The binding site on this Ruminococcus protein, a member of the 4'-phosphopantetheinyl transferase family, poses a problem of mixed chemistry. Aromatic and aliphatic side chains lie among acids and bases, so a minibinder must cover nonpolar surface while accommodating the charges around it. All structures and binding outcomes described here come from computation, and none has been measured.

Target sequence: MCYTVTSIYAVKIPERLDNNNGRREHKAGRMLLNYGLREMYGLEPDDGLVEQGPSGKPHLVNYPKIHFNISHSGGYAVCAIGPEPVGVDIEFWRALDYGRLAGKAFAEEEKKELESSCDPQRFFFDRWVEKESYLKWKGTGITRDMKEIDCLDGWNCHFELSEGCSCAIWSEKPMKLKICNIDYYELFEDDRMQ

Starting binder, 81 residues: EEEEEEEREQALEVIAFLVERIVKRYGRDFDPIVEALKRELKDEVRKYSPEVRKIIRDNMSEYGDDYESIVDAIIKLLKER

Predicted starting complex, target first:
Amino acid sequence: MCYTVTSIYAVKIPERLDNNNGRREHKAGRMLLNYGLREMYGLEPDDGLVEQGPSGKPHLVNYPKIHFNISHSGGYAVCAIGPEPVGVDIEFWRALDYGRLAGKAFAEEEKKELESSCDPQRFFFDRWVEKESYLKWKGTGITRDMKEIDCLDGWNCHFELSEGCSCAIWSEKPMKLKICNIDYYELFEDDRMQ
Amino acid sequence: EEEEEEEREQALEVIAFLVERIVKRYGRDFDPIVEALKRELKDEVRKYSPEVRKIIRDNMSEYGDDYESIVDAIIKLLKER
Repeated sequence: MCYTVTSIYAVKIPERLDNNNGRREHKAGRMLLNYGLREMYGLEPDDGLVEQGPSGKPHLVNYPKIHFNISHSGGYAVCAIGPEPVGVDIEFWRALDYGRLAGKAFAEEEKKELESSCDPQRFFFDRWVEKESYLKWKGTGITRDMKEIDCLDGWNCHFELSEGCSCAIWSEKPMKLKICNIDYYELFEDDRMQ
Repeated sequence: EEEEEEEREQALEVIAFLVERIVKRYGRDFDPIVEALKRELKDEVRKYSPEVRKIIRDNMSEYGDDYESIVDAIIKLLKER
């Protein structure tokens, strides 16, 4: 069996920099895409032309067989890039009312699993990123109730980025993942000495 | 009194998380955002309207200042029966 390889580029925003309400994370995700396109395919930032699809999922107009997906949370950004459609989601854990959230976002079976879990925080966020990455992999323009997402098709894998962070990627078929941590200042040299 | 304020704070934390994820999920595609917000947060918008408006605005601000009228339209739609 020969697995498709997908690279996951990741970057941490230095703590000294203001995240600017998530704007640095968002921009960092796009810079990871530029970095990975150059490294994997020899493309410059404008070569691919990124546009939003009907569901809001960005894609490369000029290279439709190169697939990517971006997520950011907690001062990190990731960009998955490869030859197959993919959805990726990362979420740093937060203290929240998981019962209230499950009432809105989980089906009854999932709520029972949460209630019986010895680590409800990890369970909630692991399941959450599974659902989000699934939606992003589908890339459809349809609106879906989170509790109706049962994730019965395709393939998923959780990966590690940082303590206290749930991370998942979804695709149609199993993939080999290559995680590439990039220094923030390789992406944003002008922010050095700020 | 303090229980009501604590309940309000817990509710608003959940609302903020859900709004954040919905906006990030759909980006500039407002129809799915409105539909998701209606489905998941309609009662909360009625109960906590000023707070929910601020939460939505804050999460949409990365798309520029031209979204204020859109935020107003979203709130109006969410308050309808």

The binder's first helix lies along the site, with Phe17 in a pocket lined by target Leu96, Leu101, Phe124, Phe125 and Trp128. Each variant is compared with the parent sequence, meaning the best design so far. Changed residues always belong to the binder.

## Variant 1: positions 11, 17 and 39

The changes are Ala11 to Met, Phe17 to Leu and Arg39 to Lys. Ala11 grazes target Arg100, Phe17 fills the pocket, and Arg39, in the second helix, engages target Arg144 and Asp145. A large loss is predicted, with no reliable binding mode. Leucine may underfill the pocket, although the other changes could contribute.

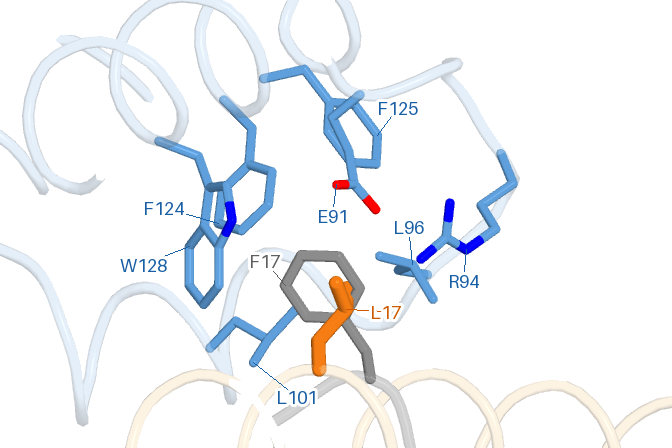
Phe17 to Leu near target Leu101, Phe124 and Trp128, with the old side chain gray, the new one orange and target residues blue. These views use one predicted model apiece and draw its polar contacts as dashes; the description keeps to bonds found in a majority of the models.

## Variant 2: positions 17, 25 and 29

Phe17 to Trp enlarges the pocket residue, Arg25 to Glu reverses a charge paired with target Glu132, and Asp29 to Pro alters a loop that skims target Pro54 to Gly56. The combination is predicted to be strongly deleterious. Without a dependable model of the complex, the cause cannot be assigned.

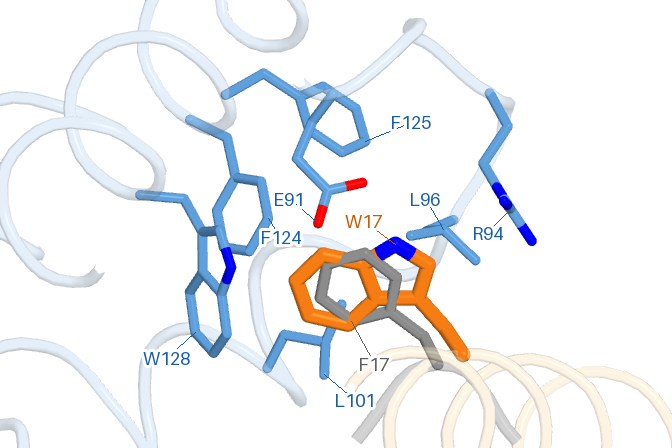
Phe17 to Trp among target Leu96, Phe125 and Trp128.

## Variant 3: positions 21, 26 and 39

This variant makes Arg21 to Gln, Tyr26 to Phe and Arg39 to Phe. Arg21 forms salt bridges with target Asp89 and Glu91, Tyr26 lies at the interface's edge, and Arg39 pairs with target Asp145. It outperforms the start in silico and becomes the parent sequence.

Gln21 hydrogen-bonds to target Glu91 and Trp128, while binder Lys24 picks up a salt bridge to Glu91. Phe26 remains peripheral, and Phe39 rests on target Asp145. A neutral amide may suit a spot bordered by both an acid and an indole, but no change is tested alone.

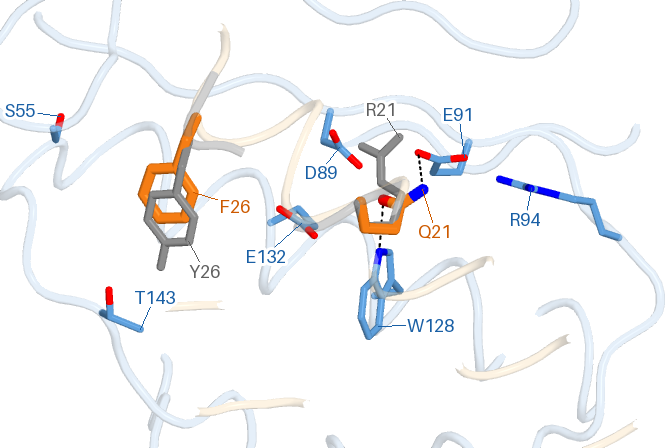
Arg21 to Gln and Tyr26 to Phe, with target Ser55, Glu91 and Trp128.

## Variant 4: positions 17, 39 and 44

Phe17 to Met in the pocket accompanies Phe39 to Tyr beside target Asp145 and Glu44 to Leu, at a third-helix residue paired with target Lys104. The variant underperforms severely in silico and finds no convincing placement. Losing both a rigid ring and a salt bridge plausibly contributes.

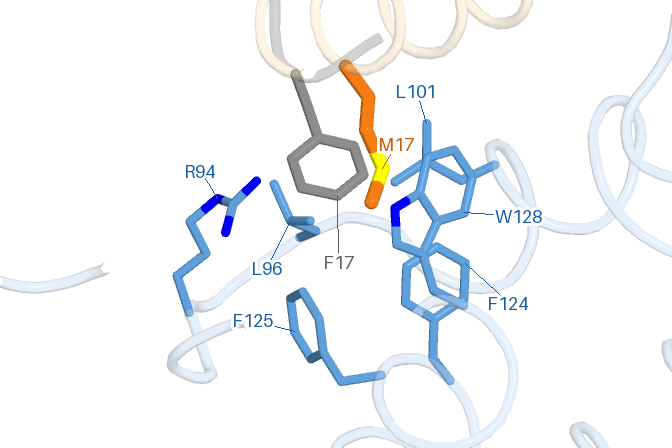
Phe17 to Met beside target Leu101, Phe124 and Trp128.

## Variant 5: positions 20 and 25

Glu20 to Leu replaces an acid that pairs with target Arg94 but sits near target Glu91. Arg25 to His replaces a base touching target Glu132 and Leu135. The result is a predicted loss. Leu20 has no stable partner, while His25 hydrogen-bonds to target Glu132 and touches Lys136. Two salt bridges disappear with little in return, though neither is thereby shown to be essential.

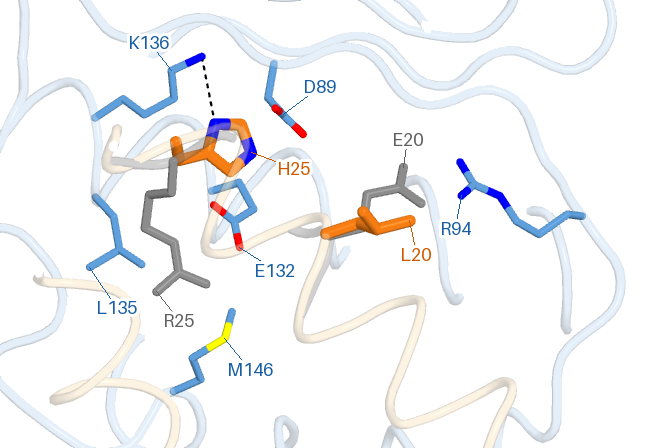
Arg25 to His and Glu20 to Leu, with target Arg94, Glu132 and Lys136.

## Variant 6: positions 17, 20 and 66

Phe17 to Glu charges the pocket residue, Glu20 to Asp shortens the partner of target Arg94, and Asp66 to Tyr replaces a loop acid paired with target Arg23. The predicted loss is large, and no credible complex emerges. Burying a carboxylate among nonpolar side chains is probably costly.

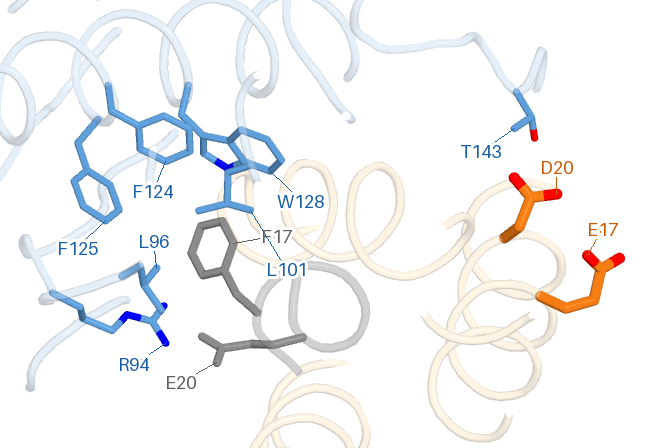
Phe17 to Glu and Glu20 to Asp, overlaid on the earlier pose near target Arg94, Leu101 and Trp128.

## Variant 7: positions 40, 65 and 68

The changes are Glu40 to Pro, Asp65 to Phe and Glu68 to His. Glu40 brushes target Lys104, Asp65 lies against target Arg23 and His26, and Glu68 meets target Asn21. Together they are predicted to be deleterious. None of the replacements holds a contact, and the binder moves, suggesting that these outlying residues help position it.

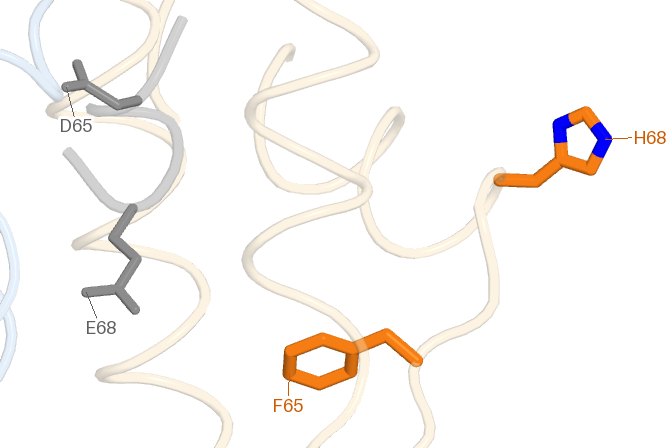
Asp65 to Phe and Glu68 to His, with the old binder overlaid on the new pose and no target residue close enough to draw.

## Variant 8: positions 17 and 65

Phe17 to Trp in the pocket is paired with Asp65 to Leu beside target Arg23 and His26. This variant underperforms the parent sequence in silico. Trp17 retains the pocket contacts and hydrogen-bonds to target Glu91, but Leu65 disengages, the binder shifts, and its Glu7 loses a salt bridge to target Arg100. Since tryptophan fits, the repeated removal of Asp65 is the likelier cause.

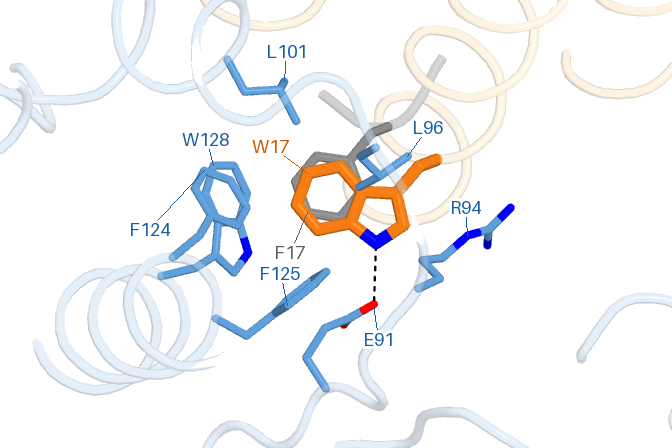
Phe17 to Trp with target Glu91, Leu101 and Trp128.

## Variant 9: positions 17, 21 and 25

Phe17 to Lys, Gln21 to Lys and Arg25 to Asn affect, respectively, the pocket, the hydrogen bonds to target Glu91 and Trp128, and the bridge to target Glu132. The set is predicted to be highly deleterious, leaving the binding mode unresolved. The pocket probably tolerates a positive charge as poorly as a negative one.

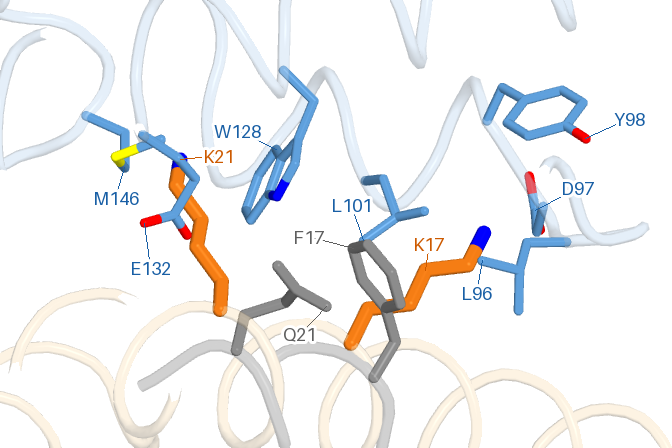
Phe17 to Lys and Gln21 to Lys, overlaid on the earlier pose near target Leu101, Trp128 and Glu132.

## Variant 10: positions 21 and 67

Gln21 to Arg reverts the partner of target Glu91 and Trp128, and Tyr67 to Pro replaces a fifth-helix residue resting on target Gly22. A predicted loss follows. Arg21 pairs with target Glu132 and gives up glutamine's hydrogen bonds, while Pro67 makes no lasting contact. This is consistent with a preference for Gln21, although proline may also disturb its helix.

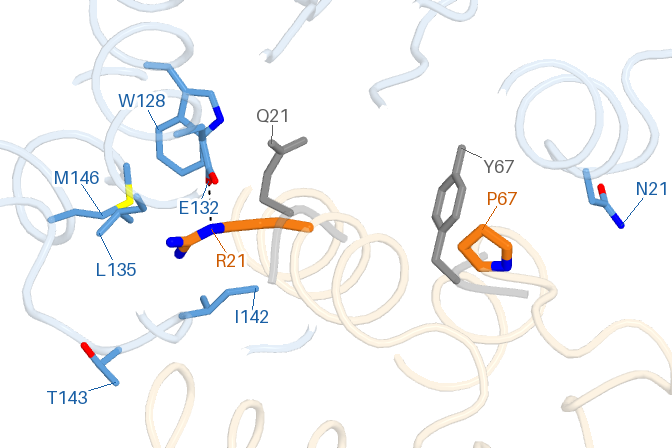
Gln21 to Arg and Tyr67 to Pro, with target Asn21, Trp128 and Glu132.

## Variant 11: positions 7, 25 and 63

Glu7 to Leu and Arg25 to Leu replace the partners of target Arg100 and Glu132, and Tyr63 to Lys alters a loop residue against target His26. The variant falls far behind in silico, with no trustworthy complex. Disrupting three separate attachment points may be too much at once.

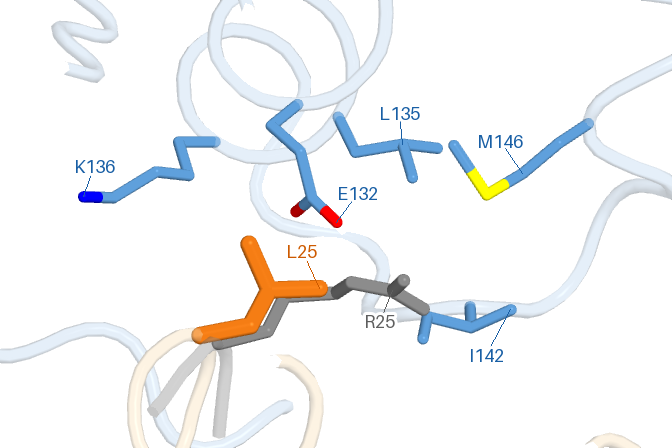
Arg25 to Leu near target Glu132, Leu135 and Ile142.

## Variant 12: positions 20 and 32

Glu20 to Gln neutralizes the acid between target Arg94 and Glu91, and Pro32 to Lys changes a second-helix residue that grazes target Pro54. The pair is predicted to be beneficial and is carried forward.

Both new residues touch the target only lightly, but binder Glu40 now reaches target Thr143 and the Arg144 backbone. Relieving repulsion from target Glu91 may outweigh the lost salt bridge. Leucine also removed that charge, so glutamine's polarity or the accompanying changes presumably matter too.

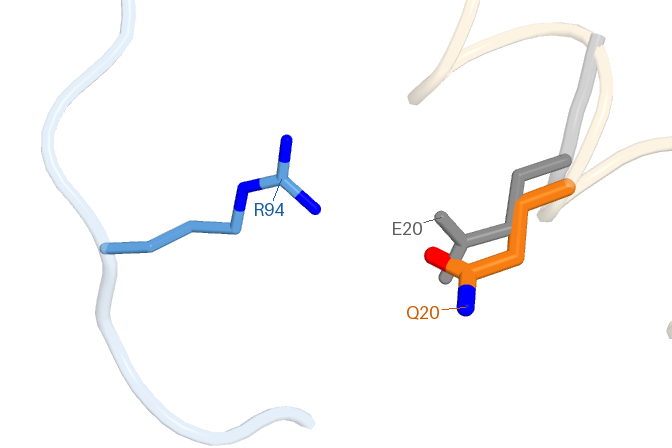
Glu20 to Gln beside target Arg94.

## Variant 13: positions 17, 40 and 44

Phe17 to Trp in the pocket comes with Glu40 to Leu and Glu44 to Asp. Glu40 contacts target Lys104, Thr143 and Arg144, and Glu44 pairs with that same lysine. The outcome is a predicted gain, giving a new parent sequence.

Trp17 spans the pocket and reaches target Arg94. Leu40 keeps its backbone hydrogen bond to target Lys104 while settling against that residue and Ala105, and Asp44 preserves the salt bridge. Broader nonpolar packing is a plausible explanation. Tryptophan's earlier losses may therefore reflect the changes that accompanied it.

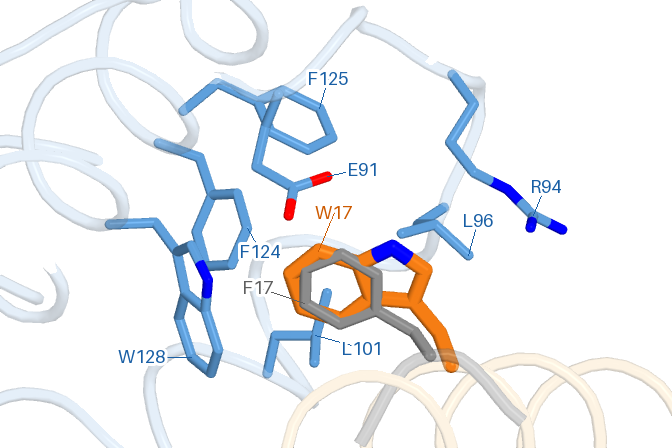
Phe17 to Trp within target Arg94, Leu96, Phe124 and Trp128.

## Variant 14: positions 21, 26 and 39

The changes are Gln21 to His, Phe26 to Tyr and Phe39 to Gly. Gln21 bonds to target Glu91 and Trp128, Phe26 skims target Ser55, and Phe39 now covers target Thr143, Arg144 and Lys147. The variant underperforms in silico. His21 keeps Glu91 but loses Trp128, Gly39 makes no stable contact, and binder Lys24 loses its salt bridge. A new hydrogen bond from Tyr26 to the target Ile142 backbone apparently fails to compensate.

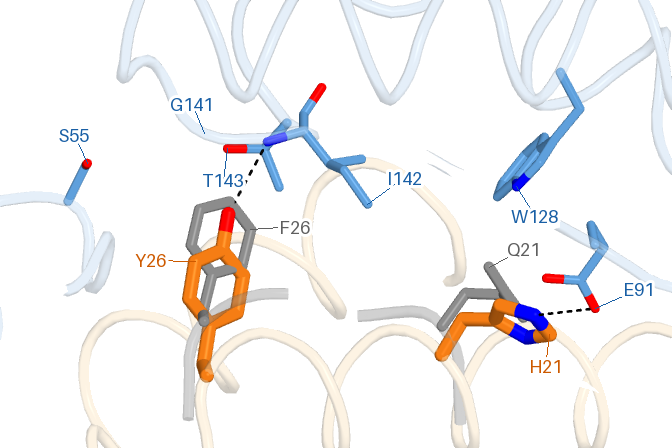
Gln21 to His and Phe26 to Tyr, with target Glu91, Trp128 and Ile142.

## Variant 15: positions 22, 25 and 49

Ile22 to Val and Ser49 to Pro affect residues without stable target contacts, while Arg25 to Glu reverses the partner of target Glu132. These changes are predicted to be beneficial and enter the parent sequence.

Glu25 lies against target Gly141 and Ile142 and hydrogen-bonds to the latter's backbone. Val22 just reaches that isoleucine, and Pro49 stays clear of the target. The loop contacts may offset the like charge of target Glu132, although they do not fully explain the result, and the same substitution was part of variant 2's large loss.

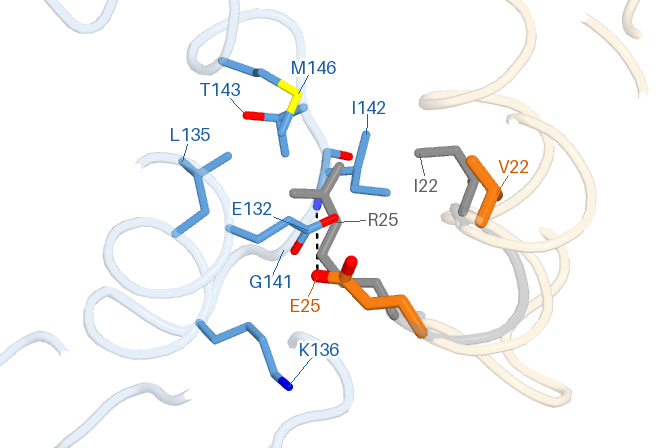
Arg25 to Glu and Ile22 to Val, with target Glu132, Gly141 and Ile142.

## Variant 16: positions 7, 11 and 42

Glu7 to Met and Ala11 to Glu alter two residues touching target Arg100, and Lys42 to Ile removes a loop charge near target Lys147. A large loss is predicted. Met7 and Ile42 lack stable contacts, and Glu11 touches the arginine without forming a salt bridge. As in variant 11, removing Glu7 is a likely contributor.

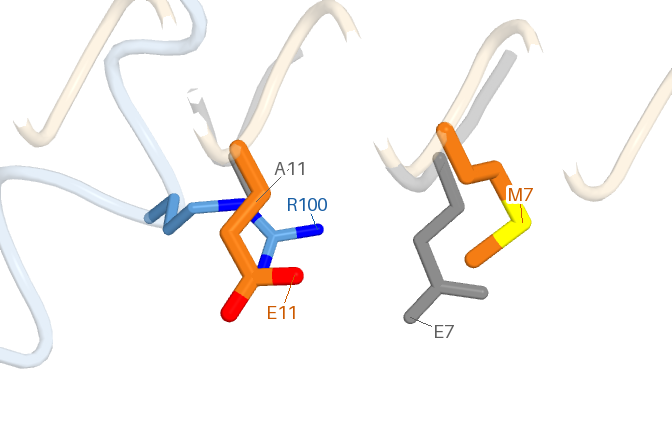
Ala11 to Glu and Glu7 to Met beside target Arg100.

## What the predictions favor

Variant 15 is the best design overall, far outperforming the start in silico with a confidently modelled interface.

Final binder: EEEEEEEREQALEVIAWLVQQVVKEFGRDFDKIVEALKFLLKDDVRKYPPEVRKIIRDNMSEYGDDYESIVDAIIKLLKER

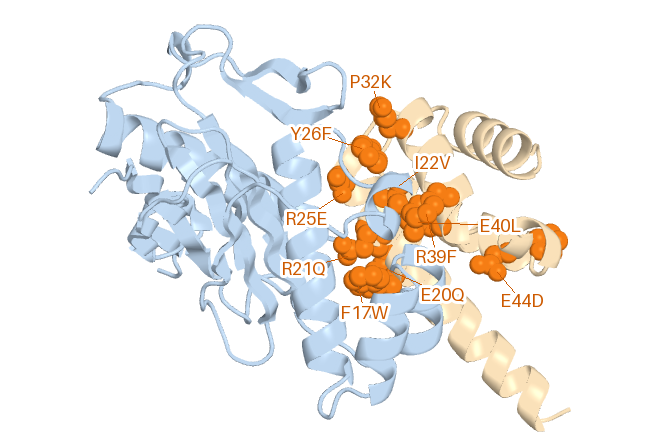
The final complex, with the target pale blue, the binder pale orange and side chains that differ from the start as orange spheres.

Because changes were tested in groups, these preferences are inferences. The predictions favor a large aromatic residue at binder position 17, flanked by nonpolar Val14 and Leu18, against target Leu101, Trp128 and their neighbors. Near target Glu91, they favor glutamine at 20 and 21 and lysine at 24. Acids at 7 and 44 pair with target Arg100 and Lys104. Binder Glu25, Phe26, Ala36 and Phe39 cover the target stretch from Gly141 to Lys147, where packing and backbone hydrogen bonding appear able to replace salt bridges.

The predictions disfavor aliphatic or charged residues at 17, nonpolar replacements for Glu7 or Asp65, and removal of the side chain at 39.